# Mutating a nanobody against an HTH iclR-type domain

The target is an HTH iclR-type domain-containing protein from Asticcacaulis.

Target sequence: MIKDTDVQTKSVSGSQTLVRGLMIVEAVASGLVTLNDIAERAGLARSTAYRLASTLVEQGYLSVAPRDAGGGGYRLGDKFLRLSQQANGANG

Starting nanobody, numbered sequentially along the chain: EVQLVESGGGVVQPGGSLRLSCAASGFTVSDFNMYWYRQAAGIERELIASITLDGITKYVDSVKGRFTISRDNSENTMYLQMNSLRAEDTGLYYCASLVFPEDDPSGRPSAYWGQGTLVTVSS

The predicted pose of the binder on its target:
């Protein structure tokens, strides 16, 4: 008999794209700002890291600093601040 | 020096067409993902179309089937062909990219934007 929560587990092991995206977010959160460093930390080919990081920027989870005298590089996006504020605004 | 310059905006009637251009310098357009954004008055910029370095295109639902992004590597230029234009397409259109310029010793990505080109769809 199949339990209510036991949905065929094989498909869950294939979620590598999500895990890779989270690894990139964590690498940026730890202070890495370049594509090469992020790719190395996440164990990804440079092109894969660029695509995933670009998707994260599009979705607001990462941002890229404007070019200036000391600028550039990946940063965490504003979405994390907004999500955190939503969660804390529910504290009571 | 990285620069992006949009052109081709104008006033057009509903149902009309326009072709926007984004001329790039300081990097090669086929080496990076390229984007079109649109900004209506009082609203944040909205990503509407993208083309990856591999040539894969994506569109938001509101423009899918009407807009086509492309690039011409020999001209180092990205295009947005806009067909069947609607009043809600009115706005400033910007091209953008996340670029590692050849002359940037930091080796860090930077966000570059054009100045915008105005598209007005009105009867």
């Amino acid at each position: 008999m199949i339990k209510d929560t036991d949905v065929q587990t094989k498909s869950v092991s294939g979620s590598q794209t999500l895990v890779r995206g989270l690894m990139i977010v964590e690498a940026v959160a730890s202070g890495l700002v370049t594509l090469n460093d992020i790719a190395e930390r996440a164990g990804l080919a440079r092109s894969t890291a660029y695509r995933l990081a670009s998707t994260l920027v599009e979705q607001g989870y990462l941002s890229v600093a404007p070019r200036d005298a000391g600028g550039g590089g990946y940063r965490l996006g504003d979405k994390f601040l907004r999500l955190s504020q939503q969660a804390n605004g529910a504290n009571g | 020096e990285v620069q992006l310059v949009e052109s081709g905006g104008g006033v057009v009637q509903p149902g009309g067409s326009l072709r926007l251009s984004c001329a790039a310098s300081g990097f090669t357009v086929s080496d990076f993902n390229m984007y079109w954004y649109r900004q209506a008055a009082g609203i944040e910029r909205e990503l509407i179309a993208s083309i990856t370095l591999d040539g894969i295109t994506k569109y938001v639902d509101s423009v899918k089937g009407r807009f086509t992004i492309s690039r011409d590597n020999s001209e180092n230029t990205m295009y947005l062909q806009m067909n069947s234009l609607r009043a809600e397409d009115t706005g400033l259109y910007y091209c953008a990219s996340l670029v590692f310029p050849e002359d940037d010793p930091s080796g860090r990505p930077s966000a570059y934007w054009g100045q915008g080109t105005l598209v007005t769809v009105s009867s």

All structures and outcomes here are computed predictions, and none has been confirmed by experiment.

## Variant 1

Q: Would p.Phe32Tyr/p.Phe100Arg tighten or loosen the nanobody's grip on the target?

A: Loosen it, the prediction says. In the starting binder, CDR1 Phe32 grazes target Tyr50, while CDR3 Phe100 rests against target Leu35 and Tyr50. The variant cannot be placed reliably. Arginine may suit that hydrophobic patch poorly, but either mutation could be responsible.

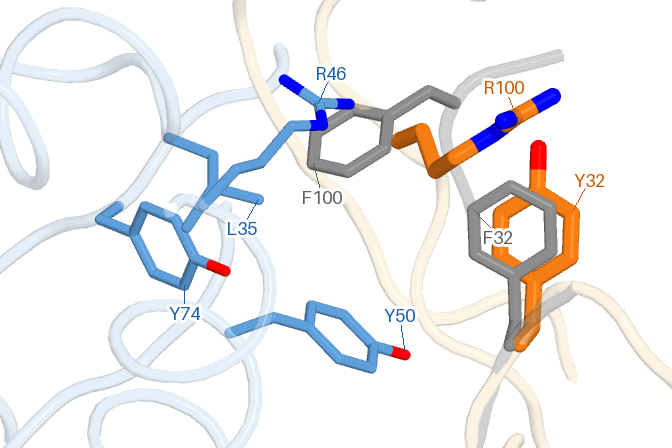
Mutations p.Phe32Tyr/p.Phe100Arg are overlaid on the earlier pose, with old side chains gray, new ones orange, and target Leu35, Arg46, Tyr50 and Tyr74 blue. Each close-up shows one of several predicted models, with close polar atoms joined by dashes; the discussion ignores those that don't recur across predictions.

## Variant 2

Q: Is predicted binding preserved, improved or reduced following p.Leu53Phe/p.Ala111Asp?

A: Reduced. Beforehand, binder Leu53 in CDR2 meets target Tyr50, and binder Ala111 in CDR3 meets target Val64. Afterward, no dependable arrangement emerges. The bulkier ring, or a carboxylate beside a nonpolar valine, might explain the loss.

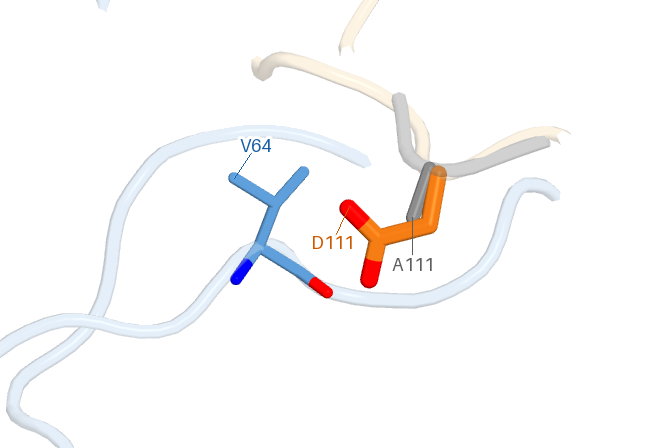
Mutation p.Ala111Asp is overlaid on the earlier pose beside target Val64.

## Variant 3

Q: In which direction does p.Asn33Glu push modelled binding?

A: Downward. Binder Asn33 in CDR1 lies against target Tyr50 and makes a backbone hydrogen bond to it. With glutamate, the docking becomes uncertain, suggesting that a longer, charged side chain fits badly here.

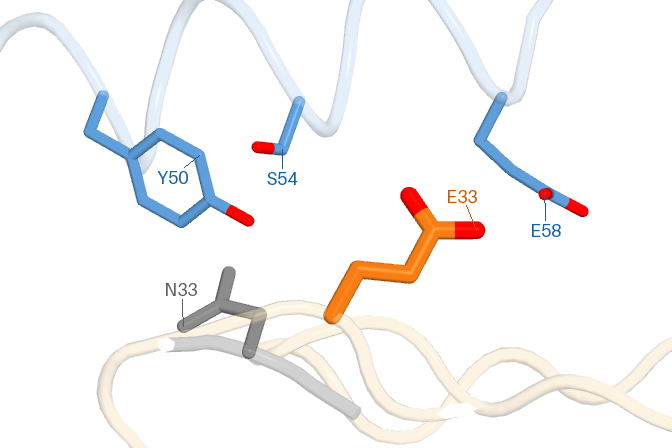
Mutation p.Asn33Glu appears with target Tyr50, Ser54 and Glu58.

## Variant 4

Q: Would p.Leu98Val tighten or loosen the predicted grip?

A: Tighten it, making this the running best. In CDR3, binder Leu98 contacts target Val57 and Val64 and makes a backbone hydrogen bond to target Tyr50. Valine retains only the Val64 contact, but binder Ala111 gains a backbone hydrogen bond with target Ala65. The shorter side chain may let the loop settle differently.

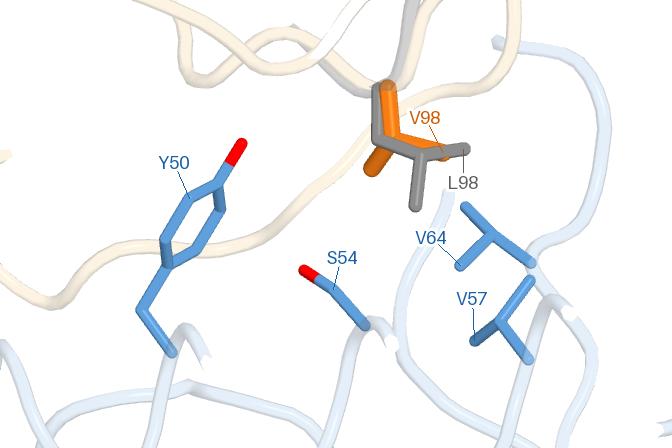
Mutation p.Leu98Val appears with target Tyr50, Ser54, Val57 and Val64.

## Variant 5

Q: Is computed binding preserved, improved or reduced following p.Tyr35Ala/p.Ser106Ile?

A: Greatly reduced. Binder Tyr35 in CDR1 leans on target Glu58 and hydrogen-bonds to it. Binder Ser106 in CDR3 touches target Thr34 and pairs backbones with target Asn36. The variant has no trustworthy placement. Losing tyrosine's ring and hydroxyl is a plausible cause, though isoleucine may contribute.

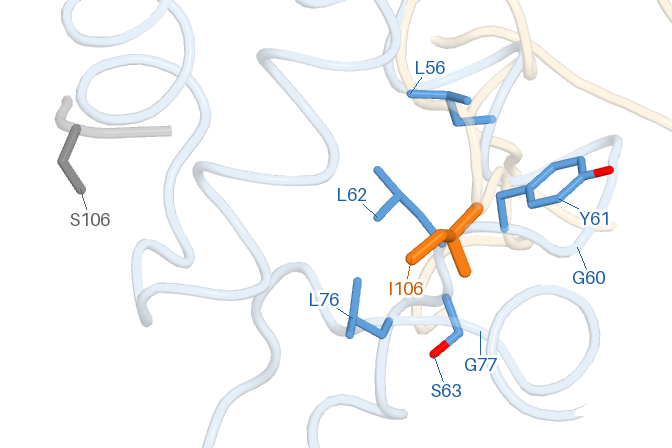
Mutation p.Ser106Ile is overlaid on the earlier pose, with target residues including Tyr61, Leu62 and Ser63.

## Variant 6

Q: In which direction does p.Tyr35His push predicted binding?

A: Downward. Histidine loses tyrosine's hold on target Glu58 and finds no lasting partner, although binder Leu53 gains contact with target Arg51. The shorter ring probably cannot reach the carboxylate as tyrosine's hydroxyl does.

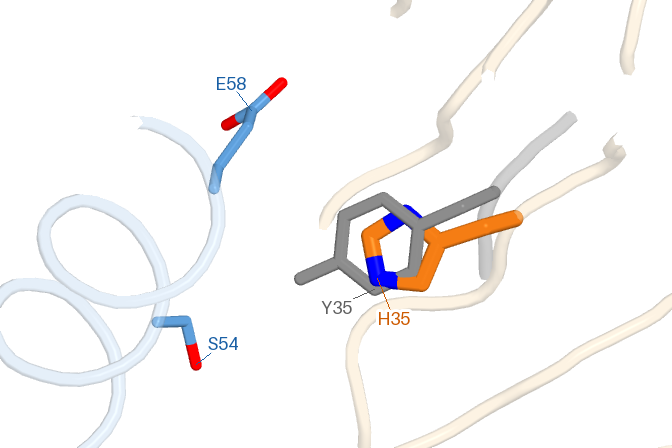
Mutation p.Tyr35His appears with target Ser54 and Glu58.

## Variant 7

Q: Would p.Ile56Asn tighten or loosen the modelled grip?

A: Neither, likely, so the running best stands. Neither side chain at this CDR2 position engages the target consistently, which may be why its polarity matters little.

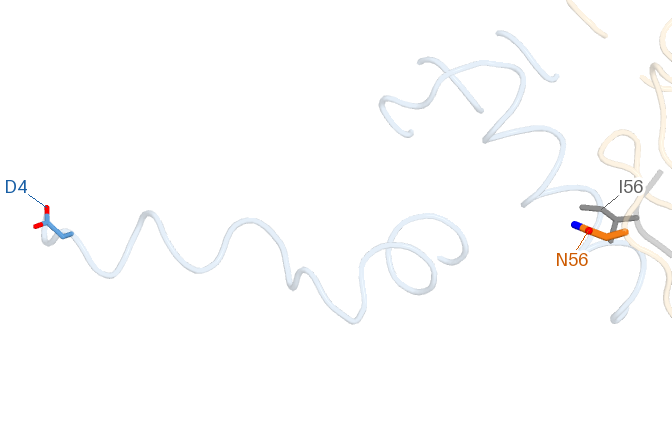
Mutation p.Ile56Asn appears with target Asp4.

## Variant 8

Q: Is expected binding preserved, improved or reduced following p.Tyr35Thr/p.Ser106Tyr?

A: Reduced. Binder Thr35 only brushes target Glu58, without the hydrogen bond. Binder Tyr106 still bonds to target Asn36 but loses target Thr34. New contacts elsewhere, with target Tyr50 and Arg51, apparently cannot compensate. This fits a need for tyrosine at binder position 35, without isolating it.

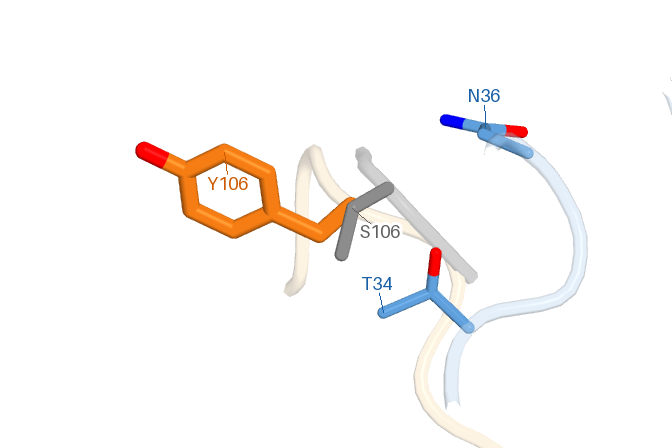
Mutation p.Ser106Tyr appears with target Thr34 and Asn36.

## Variant 9

Q: In which direction does p.Pro105Leu/p.Pro109Arg push computed binding?

A: Sharply downward. In CDR3, binder Pro105 makes a backbone hydrogen bond to target Asn36. Binder Pro109 nestles among target Val64, Gly73 and Tyr74, pairing backbones with Gly73. The variant's position is unresolved. Removing both prolines may slacken the loop, and arginine may crowd that niche.

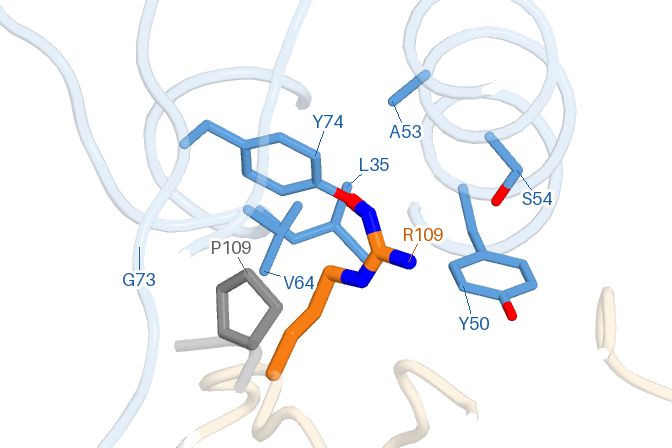
Mutation p.Pro109Arg appears with target residues including Val64, Gly73 and Tyr74.

## Variant 10

Q: Would p.Ser110Glu tighten or loosen the predicted grip?

A: Probably neither, and it is not kept. Both side chains at this CDR3 position lie against target Arg67. Despite the opposite charges, no salt bridge appears.

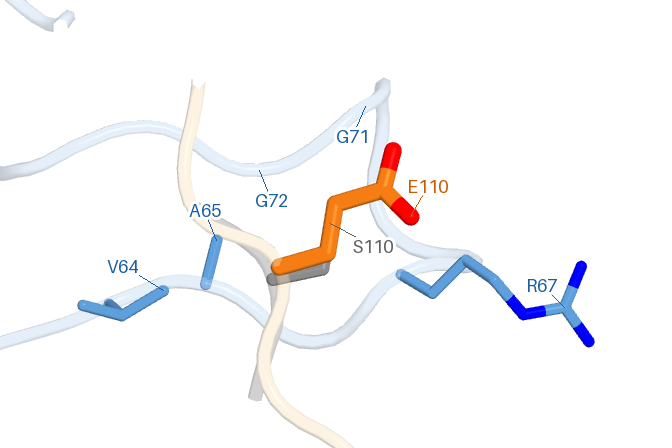
Mutation p.Ser110Glu appears with target residues including Arg67, Gly71 and Gly72.

## Variant 11

Q: Is modelled binding preserved, improved or reduced following p.Asn33Leu?

A: Reduced. In the running best, binder Asn33 also hydrogen-bonds to target Ser54. Leucine merely touches that serine and no longer lies against target Tyr50, though the backbone bond survives. Target Glu58 trades its hydrogen bond from binder Tyr35 to binder Ser50, and binder Ser106 loses its contacts. The small polar amide seems to help align the interface.

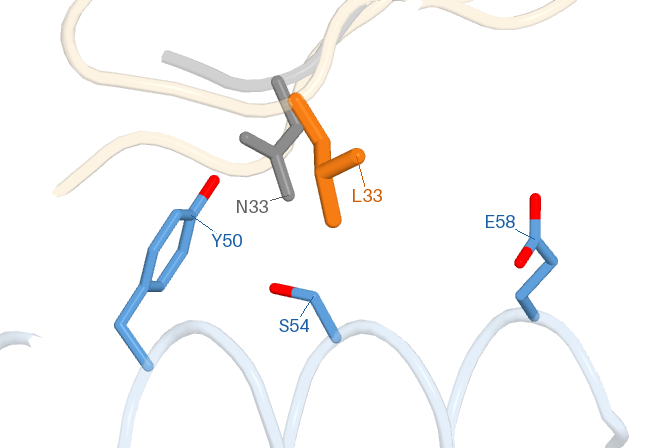
Mutation p.Asn33Leu appears with target Tyr50, Ser54 and Glu58.

## Variant 12

Q: In which direction does p.Tyr112Met push expected binding?

A: Nowhere; it stays about level, and tyrosine remains. Methionine gives up this CDR3 position's contact with target Arg67, which instead meets binder Pro101 and forms a salt bridge with binder Asp103. Lost contacts with target Thr34 and Asn36 may offset those gains.

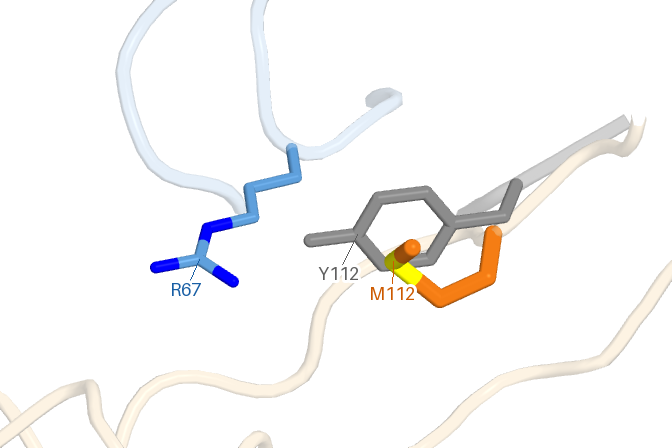
Mutation p.Tyr112Met appears with target Arg67.

## Variant 13

Q: Would p.Pro109Val/p.Ala111Leu tighten or loosen the computed grip?

A: Tighten it, and both join the running best. Binder Val109, compact and nonpolar like proline, preserves that position's contacts, while binder Leu111 only skims target Val64 through Arg67. Binder Phe100 shifts from target Tyr50 to Arg46, binder Val98 gains a backbone bond to Tyr50, and binder Leu53 reaches target Arg51. The benefit may lie in this wider rearrangement, and neither mutation can claim it alone.

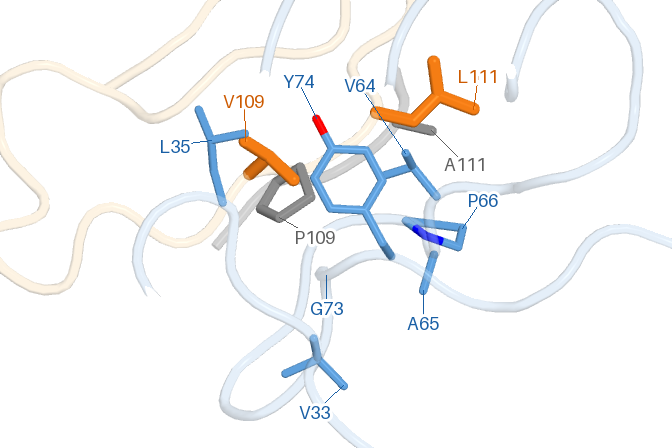
Mutations p.Pro109Val/p.Ala111Leu appear with target residues including Val64, Ala65, Gly73 and Tyr74.

## Variant 14

Q: Is predicted binding preserved, improved or reduced following p.Arg108Ser?

A: Preserved, leaving the running best unchanged. Binder Arg108 in CDR3 rests on target Thr34 and Gly72, which serine hardly reaches. A new backbone bond between binder Leu111 and target Arg67 may compensate.

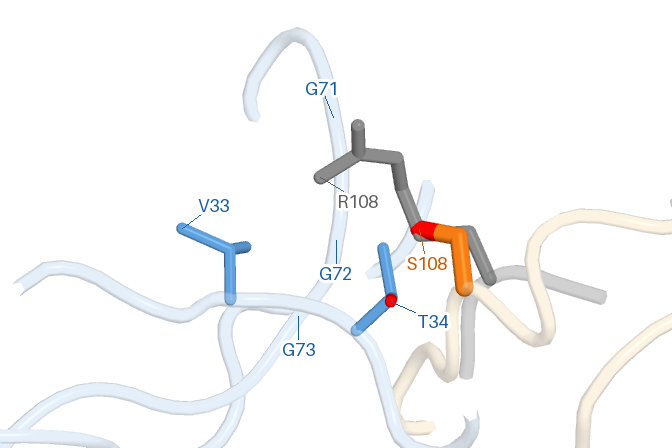
Mutation p.Arg108Ser appears with target residues including Thr34, Gly72 and Gly73.

## Variant 15

Q: In which direction does p.Val98Leu/p.Ser110Tyr push modelled binding?

A: Upward, and both are carried forward. Restored binder Leu98 adds contacts with target Ser54 and Val57. Binder Tyr110 keeps target Arg67 and extends over target Gly71 and Gly72, whose lack of side chains leaves room for a ring. Valine fares better in variant 4, so either the preference at binder position 98 depends on context or tyrosine outweighs a cost there.

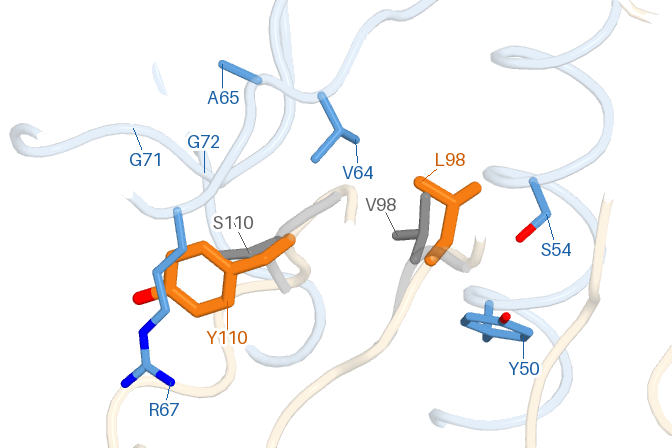
Mutations p.Val98Leu/p.Ser110Tyr appear with target residues including Ser54, Val64, Arg67, Gly71 and Gly72.

## Variant 16

Q: Would p.Tyr110Ser/p.Leu111Arg tighten or loosen the expected grip?

A: Neither, likely, so the pair is dropped. Binder Ser110 loses target Gly71 and Gly72. Binder Leu111, by now touching target Val64 and Pro66 and pairing backbones with target Ala65, becomes an arginine with only glancing contacts. Binder Pro105 and Ser106 may balance this by engaging target Asn36, Arg46 and Thr34.

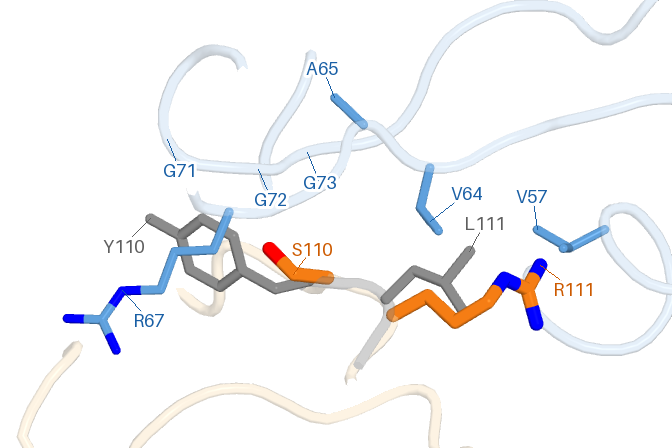
Mutations p.Tyr110Ser/p.Leu111Arg appear with target residues including Val64, Ala65, Arg67 and Gly71.

## Variant 17

Q: Is computed binding preserved, improved or reduced following p.Phe100Leu?

A: Improved, giving a new running best. Leucine makes less contact with target Arg46 than phenylalanine does, so its own contacts do not explain the gain. Binder Leu98 now presses against target Tyr50, and binder Asp104 against target Arg67, suggesting that less bulk lets CDR3 seat better.

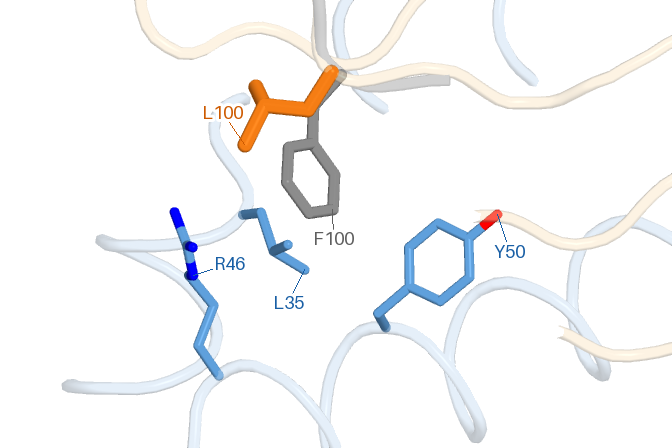
Mutation p.Phe100Leu appears with target Leu35, Arg46 and Tyr50.

## Variant 18

Q: In which direction does p.Val29Leu/p.Leu111Met push predicted binding?

A: Nowhere much, and neither mutation is kept. Binder position 29 in CDR1 has no persistent target contact either way. Binder Met111, hydrophobic like leucine, retains the contact with target Val64 and the backbone bond with target Ala65. Binder Tyr112 gains a hydrogen bond to target Arg67, while binder Tyr110 loses target Gly71.

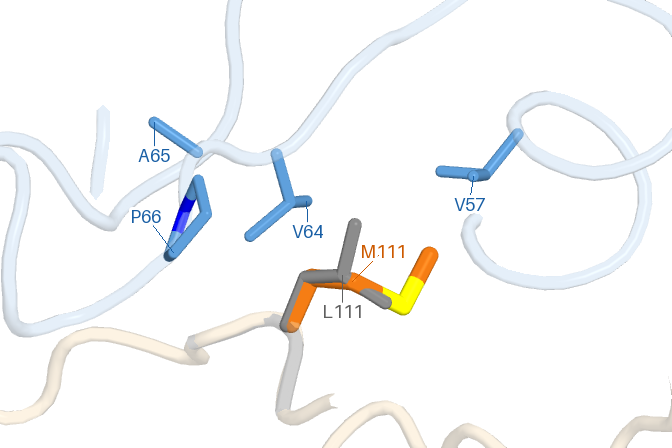
Mutation p.Leu111Met appears with target Val57, Val64, Ala65 and Pro66.

## What this target wants from a binder

The overall best is variant 17, which differs from the start by p.Phe100Leu/p.Pro109Val/p.Ser110Tyr/p.Ala111Leu. Its predicted binding is far better, and its interface is modelled confidently.

Final sequence: EVQLVESGGGVVQPGGSLRLSCAASGFTVSDFNMYWYRQAAGIERELIASITLDGITKYVDSVKGRFTISRDNSENTMYLQMNSLRAEDTGLYYCASLVLPEDDPSGRVYLYWGQGTLVTVSS

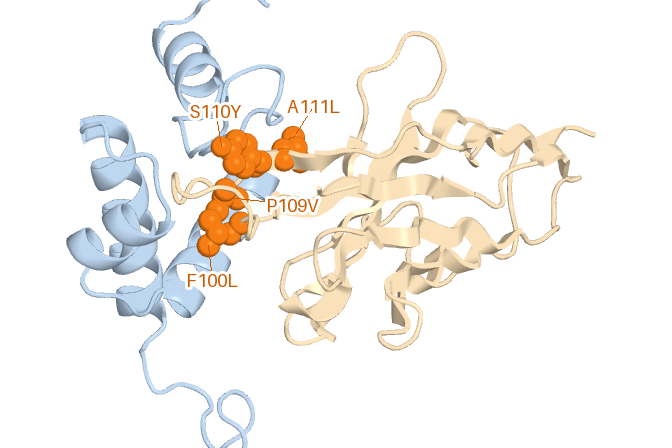
The final complex shows the target in pale blue and the binder in pale orange, with side chains that differ from the start as orange spheres.

Along the target helix bearing Tyr50, Arg51, Ser54 and Glu58, the predictions favor keeping the binder's polar partners: a small amide at Asn33 and a long, hydrogen-bonding ring at Tyr35. Every variant replacing either fares worse. Binder Asp54 forms a salt bridge with target Arg51, and binder framework Leu47 touches target Glu58, though neither is tested by mutation.

In CDR3, the predictions favor aliphatic side chains at binder positions 98 and 100, and a compact nonpolar residue at 109. Binder Val109 and Leu111 pair backbones with target Gly73 and Ala65, respectively, while binder Asp103 and Asp104 form salt bridges with target Arg67. Binder Tyr110 covers the target's glycine-rich loop but appears replaceable, as do binder Arg108, Leu111 and Tyr112.

The predictions also discourage arginine at binder positions 100 and 109 and aspartate at 111, although each of these warnings rests on a paired mutation.